Mutations in a minibinder directed at a Neisseriaceae thioredoxin domain-containing protein

A proline in a loop between two cysteines marks the site on this target, a thioredoxin domain-containing protein from Neisseriaceae, where a 68-residue minibinder is modelled. All structures and effects described here are computed predictions about the interface, not measurements.

Target sequence: MRTTILLSSALLLLAGCPSEPSAAPEASASAASASSAVTNQFHGTDISQDPIGGDFTLTDHNGRPVSLSDFRGKVVVLVFGYTHCPDVCPTHLLTYAQAIAQLPPEQAEAVQLLFVSIDPARDRPELLARYVPAFNPSFIGLTSADGSEAETQAVMKLYGATAVKQPPQPNGFYSVDHSSATFLINRQGRPVVMEPFGQTATQLAEDLKTLLNQ

Starting binder sequence: MLKEFYEFLKEKYKDDEKARELFKRFAKLIITFDTYPELQRKIKFKNDDDELAFELAYIDYLRERRQQ

Folding the sequences together gives this model.
Amino acid sequence: MRTTILLSSALLLLAGCPSEPSAAPEASASAASASSAVTNQFHGTDISQDPIGGDFTLTDHNGRPVSLSDFRGKVVVLVFGYTHCPDVCPTHLLTYAQAIAQLPPEQAEAVQLLFVSIDPARDRPELLARYVPAFNPSFIGLTSADGSEAETQAVMKLYGATAVKQPPQPNGFYSVDHSSATFLINRQGRPVVMEPFGQTATQLAEDLKTLLNQ
Amino acid sequence: MLKEFYEFLKEKYKDDEKARELFKRFAKLIITFDTYPELQRKIKFKNDDDELAFELAYIDYLRERRQQ
Repeated sequence: MRTTILLSSALLLLAGCPSEPSAAPEASASAASASSAVTNQFHGTDISQDPIGGDFTLTDHNGRPVSLSDFRGKVVVLVFGYTHCPDVCPTHLLTYAQAIAQLPPEQAEAVQLLFVSIDPARDRPELLARYVPAFNPSFIGLTSADGSEAETQAVMKLYGATAVKQPPQPNGFYSVDHSSATFLINRQGRPVVMEPFGQTATQLAEDLKTLLNQ
Repeated sequence: MLKEFYEFLKEKYKDDEKARELFKRFAKLIITFDTYPELQRKIKFKNDDDELAFELAYIDYLRERRQQ
């Protein structure tokens, strides 16, 4: 209801079918069209000018410190999720595995996916070491050193990601509502693309190639 | 939907007695629900290893469906 009502507020976009004076081939309409004629490099959203990003250090699934800056020279796929996510995270990670498989081997080797846990209390290094490589052996799971949320929340804040833990079910299960967007970070460590959920493996592969060729 | 997942479990783990017994214990629950999220909210695992075994098996099932 609350989340659906907020999305129903977004339905104003659908109900907003204004009668634009679009029939006239005006120079002013050309100015608006010129704005839309800027070539989109990506299927995702170009965020290269947004005030987000930054280096961070977390604990990888082998219990070792890993920083984003360790991957300079690679395109990084930054994903926020958790191991108890029932459908969105597995679907998302499998789609990226398929996208990377579409790349030539030398390009595939230049892509690094980082899976940052938003539920570090459950997602300890040992659990991530069994979960994350199941999607692709090169994927790295990242969590807090001690299971507290401070380190992973700081990374979420750098990238504008959010997470809200839901009340537990009677069996003790709980979910975490979170942003499903992923971030493509160029070889210099700057975030350039935000990928919404629902992109195809081919669309993701094309955006990765664009970054790899820059 | 989860009926196909249970058939996958039976074939994939037919020679692994421990896994077969684990999945058989929850067979009724698996075939009752239409989606994995519904199953996950209802199933109560004895320990974290059993829960992870289910999650990994479901990931394998999803991967095989995508290859078809």

The proline is target Pro86. Binder helix 3 and the loop after it meet this residue and a second target loop bearing Gln169, Asn171 and Phe173. Binder helix 4 runs across a helical surface that includes target Leu94, Arg130, Tyr131 and Phe135. Every mutation is in the binder, and each variant is compared with the baseline, the best design so far.

Asp49Trp leaves computed binding about the same and is not kept. In helix 4, the aspartate's salt bridge with target Arg130 gives way to tryptophan packing against Glu126, Leu127 and Arg130. Binder Leu52 gains contact with target Tyr131, while binder Arg66 loses a hydrogen bond to Thr91. These gains and losses may offset one another.

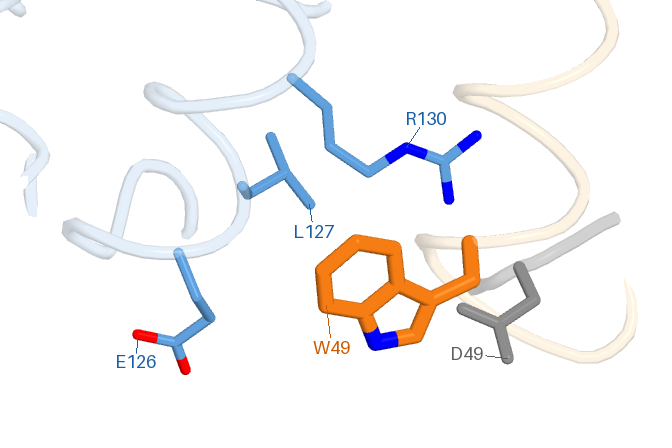
Asp49Trp beside target Glu126, Leu127 and Arg130, with the old side chain gray, the new one orange and target residues blue. Throughout, dashed lines are the polar contacts of just the one model drawn; the text counts only contacts that most of the models share.

Leu2Asn is neutral in the calculation, so the baseline stands. Neither side chain at this helix 1 position makes steady contact with the target.

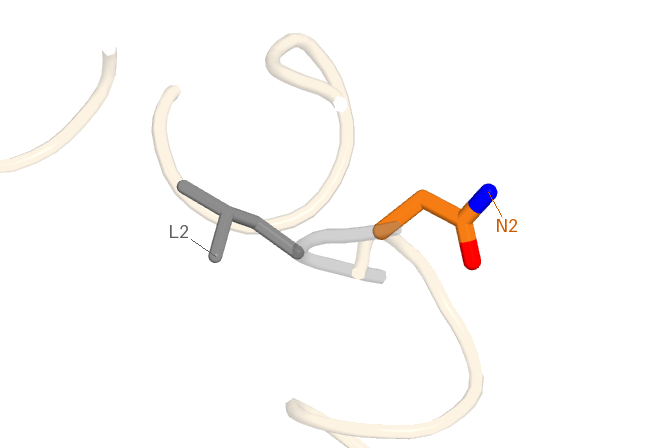
Leu2Asn, with no target residue near enough to draw.

Tyr58Arg + Arg66Met is predicted to improve binding and becomes the baseline. In helix 4, Tyr58 only grazes target Pro86 and Asp87, whereas arginine donates hydrogen bonds to the backbone of Cys85 and Pro86. Met66 gives up the former arginine's hydrogen bonds to target Thr91, Thr95 and Gln98, and rests against Leu94, Thr95 and Gln98. Arginine suits a loop's carbonyl oxygens and methionine a partly nonpolar surface, but their contributions cannot be separated.

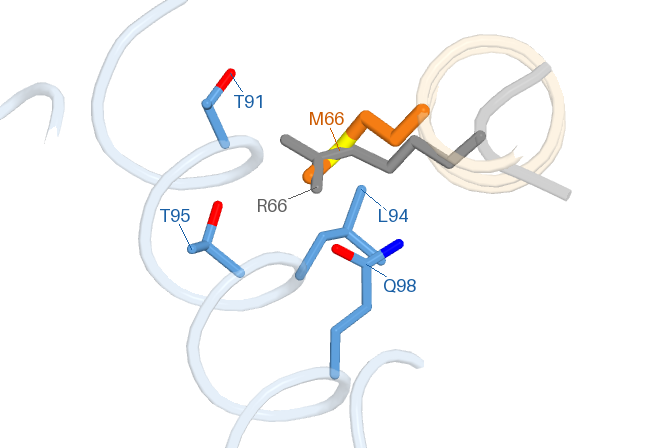
Arg66Met with target Thr91, Leu94, Thr95 and Gln98.

Leu62Met + Met66Leu is strongly disfavored by the calculation and is dropped. In the baseline, Leu62 lies at the margin of target Pro90 and Leu94, and Met66 covers Leu94, Thr95 and Gln98. The variant has no reliably predicted binding arrangement, so contacts cannot explain the result, although side-chain shape may matter here.

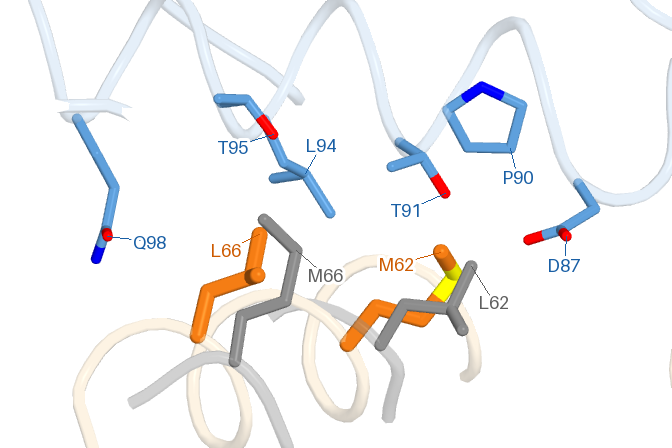
Leu62Met and Met66Leu with target Asp87, Pro90, Thr91, Leu94, Thr95 and Gln98.

Ile59Lys + Arg63Glu is expected to be a far weaker binder and is discarded. Ile59 ordinarily sits against target Tyr131 and Phe135, while Arg63 lies on Leu94 and hydrogen-bonds to the Ala134 backbone. The new complex cannot be placed with confidence. Plausibly, lysine brings charge onto an aromatic patch, and glutamate cannot donate the backbone bond.

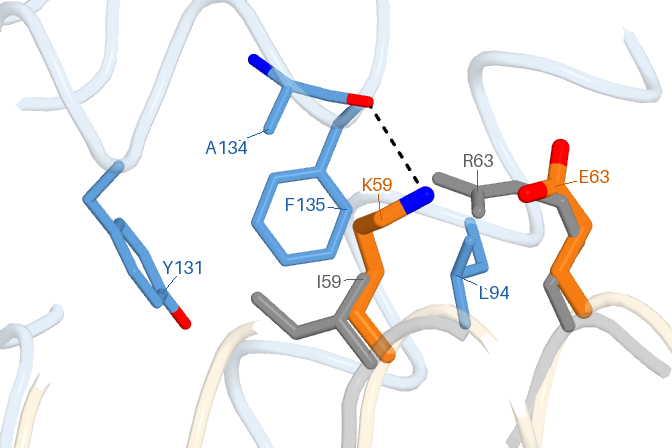
Ile59Lys and Arg63Glu with target Leu94, Tyr131, Ala134 and Phe135.

Gln40Leu is predicted to boost binding and is carried forward. This helix 3 glutamine hydrogen-bonds to the backbone of target His84 and touches Phe173. Leucine forfeits that bond but packs against both Pro86 and Phe173, and its own backbone bonds to Asn171. Binder Arg58 also gains a bond to the Asp87 backbone, while Tyr36 loses its packing on Pro86. A nonpolar side chain of this shape appears to fit the two rings well.

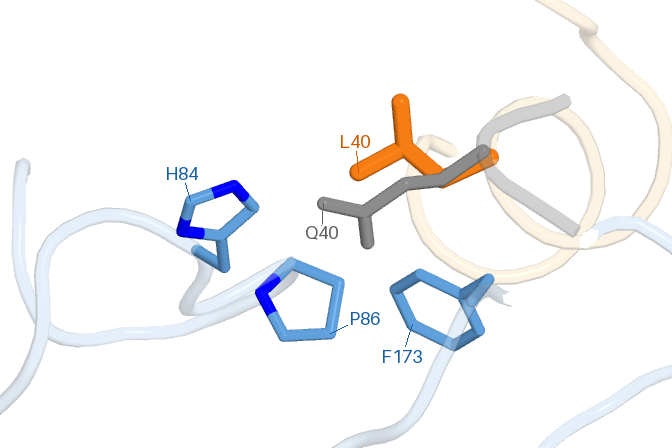
Gln40Leu with target His84, Pro86 and Phe173.

With Tyr36Leu + Arg41Tyr + Gln67Leu, computed binding goes down, and the baseline stays. Positions 36 and 67 remain marginal to target Pro86 and Gln98, respectively, and Tyr41 keeps the arginine's contacts with Gln169, Asn171 and Phe173. These contacts do not explain the decline. Elsewhere, binder Glu55 leaves target Tyr131 and Arg58 loses its Asp87 bond.

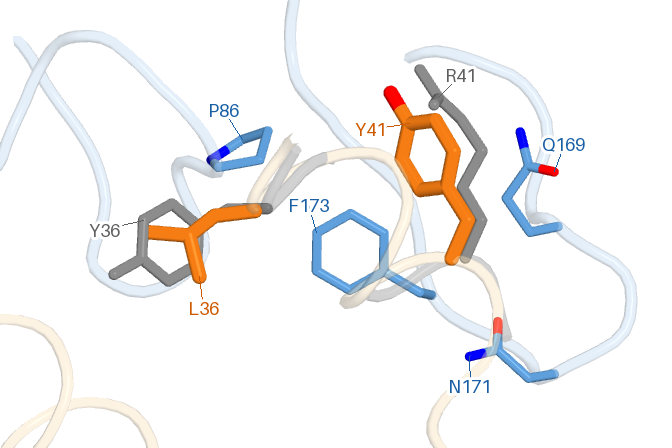
Tyr36Leu and Arg41Tyr with target Pro86, Gln169, Asn171 and Phe173.

Asp49Asn + Leu62Gln is predicted to impair binding greatly and is not adopted. Asn49 reduces the salt bridge with target Arg130 to a hydrogen bond. Gln62 exchanges leucine's packing on Pro90 for a bond to Thr91 and contact with Leu94. The Glu55 and Arg58 contacts lost in the previous variant disappear again. A polar amide may be costly beside Pro90, though neither mutation is isolated.

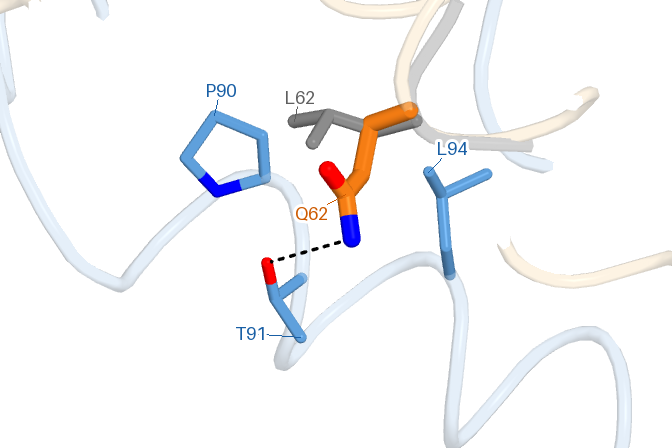
Leu62Gln with target Pro90, Thr91 and Leu94.

Ile59Met sharply lowers computed binding, so isoleucine stays. Methionine retains contact with target Leu94 and Phe135 but trades Tyr131 for Ala134, and binder Glu55 also loses Tyr131. Hydrophobicity alone seems insufficient here: the compact, branched isoleucine probably fits the aromatic pair better than a long, flexible chain.

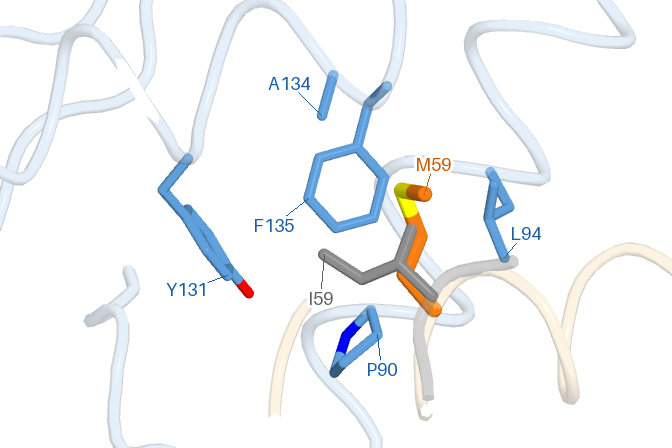
Ile59Met with target Pro90, Leu94, Tyr131, Ala134 and Phe135.

Pro37Glu + Leu52Phe + Arg63Leu is heavily disfavored by the calculation and is set aside. Glu37 still touches target Pro86, and Phe52 adds Tyr131 to leucine's contacts with Leu127 and Arg130. Leu63 stays on Leu94 but cannot bond to the Ala134 backbone. Binder Asp49 also loses its salt bridge, Arg58 its Asp87 bond and Arg41 its Gln169 contact. The added packing apparently fails to repay these losses.

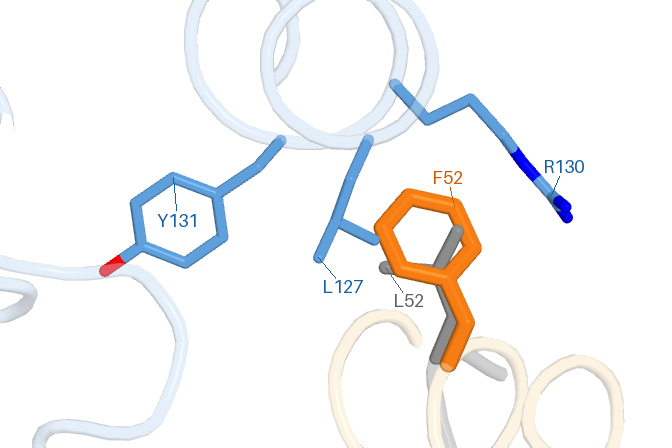
Leu52Phe with target Leu127, Arg130 and Tyr131.

Pro37Ala + Asp49Asn + Glu55Arg is expected to be a stronger binder and replaces the baseline. Ala37 preserves contact with target Pro86, and Asn49 hydrogen-bonds to Arg130 in place of the salt bridge. Position 55 in helix 4 shifts from Tyr131 to His84, where arginine packs and bonds to the backbone. Binder Arg58 swaps its backbone bonds for a salt bridge with Asp87, and Tyr36 settles against Pro86 and Asp87. A better fit around this loop may underlie the joint gain, which also suggests that Asn49 is not the main problem in its earlier pairing with Gln62.

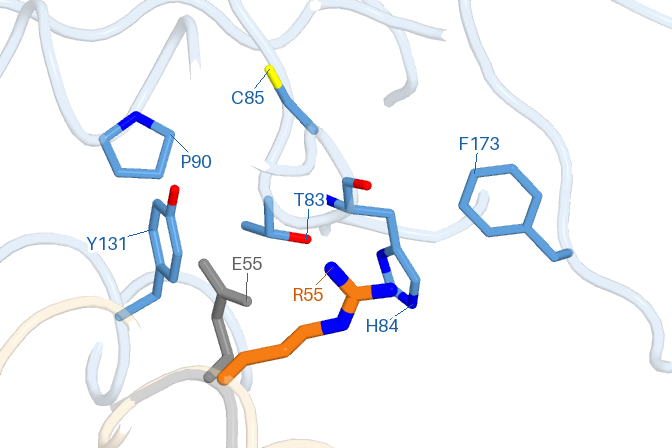
Glu55Arg with target Thr83, His84, Cys85, Pro90, Tyr131 and Phe173.

Thr35Asp makes no appreciable difference to predicted binding and is not retained. This binder loop position has no lasting target contact with either side chain.

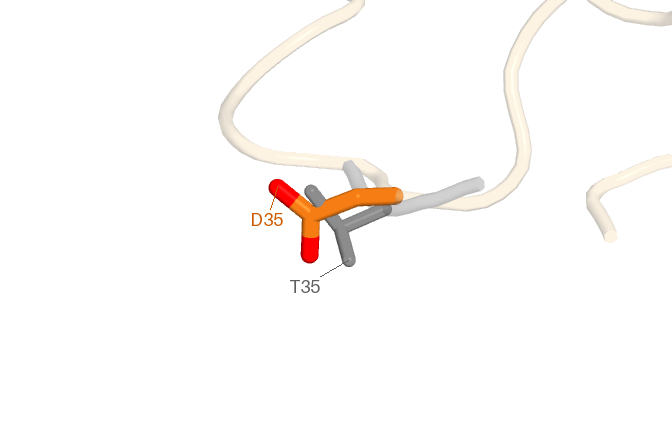
Thr35Asp, with no target residue within drawing range.

Ile43Arg is predicted to diminish binding severely and is dropped. The backbone of Ile43, in the loop after helix 3, bonds to target Asn171, whereas Arg43 has no steady contact. Binder Leu40 also loses Asn171 and Phe173, and Ala37 loses Pro86. Isoleucine may therefore hold this segment in position, although its own contact uses only the backbone.

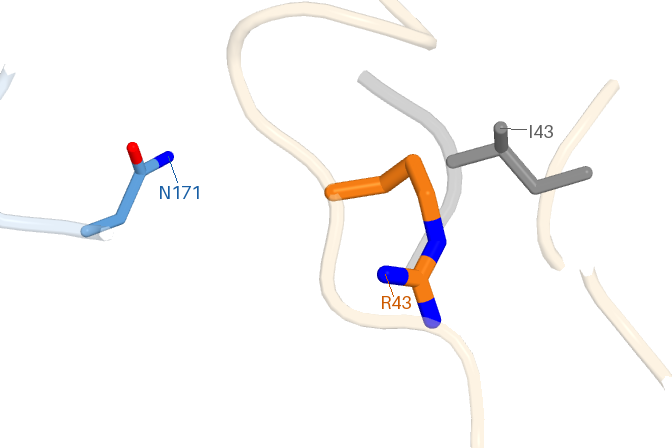
Ile43Arg with target Asn171.

Asn49Gln leaves computed binding essentially level, and the baseline is unchanged. The longer amide loses the hydrogen bond to target Arg130 without a replacement, suggesting that this bond contributes little.

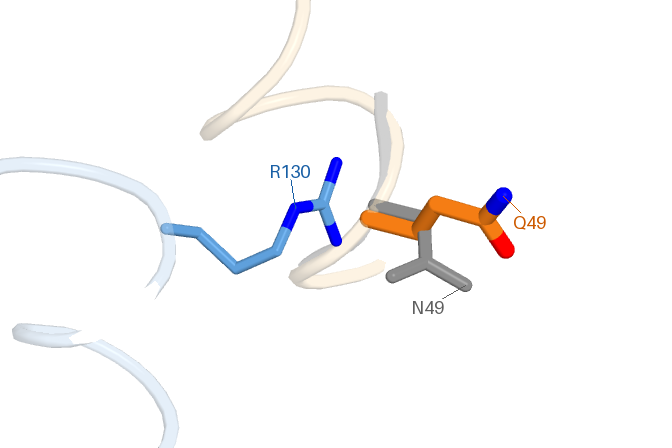
Asn49Gln with target Arg130.

Leu40Ile + Arg63Asn is disfavored by the calculation and is not kept. Ile40 retains target Pro86 but loses Phe173 and the Asn171 bond, while binder Arg41 and Ile43 lose Gln169 and Asn171, respectively. Asn63 touches Leu94 but no longer bonds to Ala134. Both replacements may have too little reach.

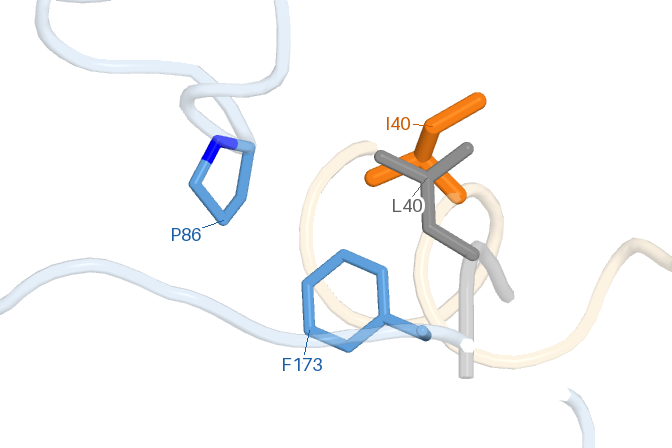
Leu40Ile with target Pro86 and Phe173.

For Arg63Ile + Met66Ser, computed binding goes down steeply, and the pair is discarded. Ile63 keeps target Leu94 but lacks the Ala134 bond. Ser66 hydrogen-bonds to Gln98 yet gives up methionine's packing on Leu94, Thr95 and Gln98. Binder Leu56 gains contact with Arg130 as Asn49 loses it. The end of helix 4 probably covers too little of the target.

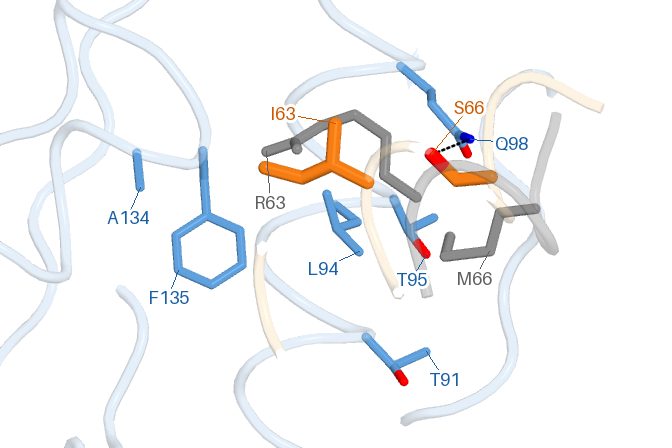
Arg63Ile and Met66Ser with target Thr91, Leu94, Thr95, Gln98, Ala134 and Phe135.

Asn49Glu + Arg55Ile is favored by the calculation and becomes the baseline. Glu49 restores a salt bridge with target Arg130. Ile55 gives up arginine's backbone bond to His84 but packs against both His84 and Tyr131, and binder Glu51 adds packing on His84. Either the charge pairing or the nonpolar contact with both rings could account for the gain.

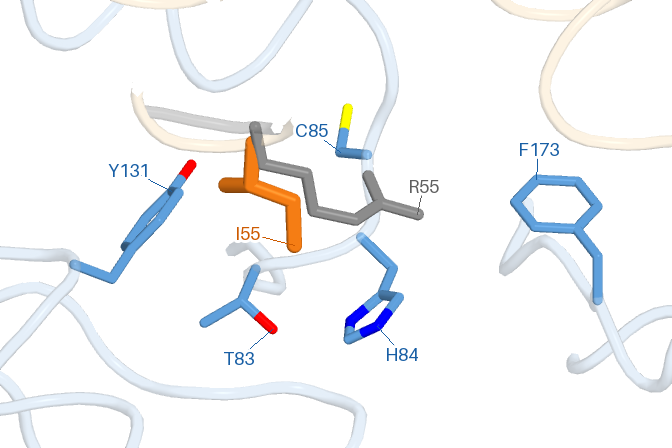
Arg55Ile with target Thr83, His84, Cys85, Tyr131 and Phe173.

Leu40Tyr + Glu51Thr is expected to be a much weaker binder and is not adopted. Tyr40 touches target His84, Pro86 and Phe173 but loses the Asn171 bond. In helix 4, Thr51 keeps glutamate's packing on His84 without its hydrogen bond. Binder Arg41, Ile55 and Leu62 lose Gln169, His84 and Asp87, respectively. The bulky ring may displace its neighbors, or the lost Glu51 bond may matter.

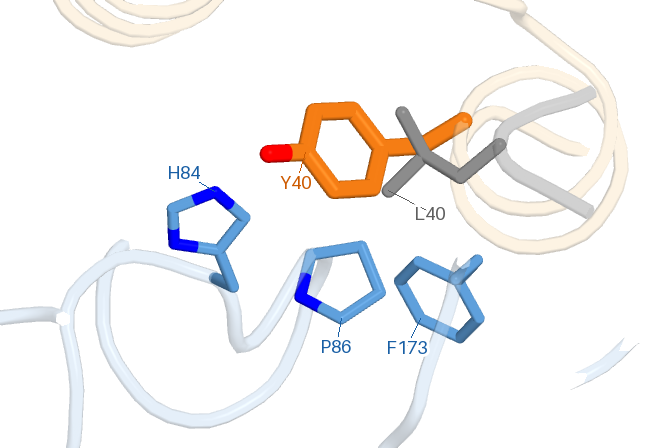
Leu40Tyr with target His84, Pro86 and Phe173.

The best design overall differs from the start by Pro37Ala + Gln40Leu + Asp49Glu + Glu55Ile + Tyr58Arg + Arg66Met. It is predicted to bind far better than the starting design, through a confidently modelled interface.

Final binder sequence: MLKEFYEFLKEKYKDDEKARELFKRFAKLIITFDTYAELLRKIKFKNDEDELAFILARIDYLRERMQQ

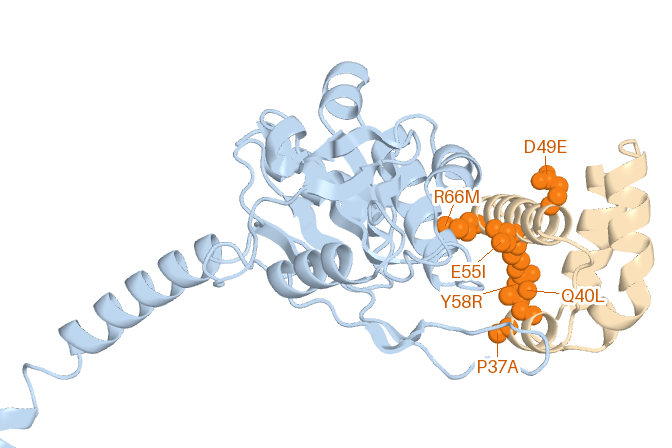
The final complex, with the target pale blue, the binder pale orange and side chains that differ from the start as orange spheres.

On this target, the predictions favor well-fitted nonpolar side chains supported by a few polar contacts. Single mutations give the clearest evidence: binder Leu40 against target Pro86 and Phe173, Ile59 against Tyr131 and Phe135, and Ile43 in the loop that bonds to Asn171. Combined mutations support Ile55 against His84 and Tyr131, Leu62 at Pro90, and Met66 over Leu94 and Thr95. The favored polar residues are binder Arg58 opposite Asp87, Glu51 at His84, and Arg63 reaching the Ala134 backbone. Position 49 pairs a glutamate with Arg130 but appears tolerant, as do positions 2 and 35 outside the interface. The calculations argue against methionine at 59 and arginine at 43 and, less directly, against lysine at 59, isoleucine or tyrosine at 40, glutamine at 62, serine at 66 and replacing Arg63.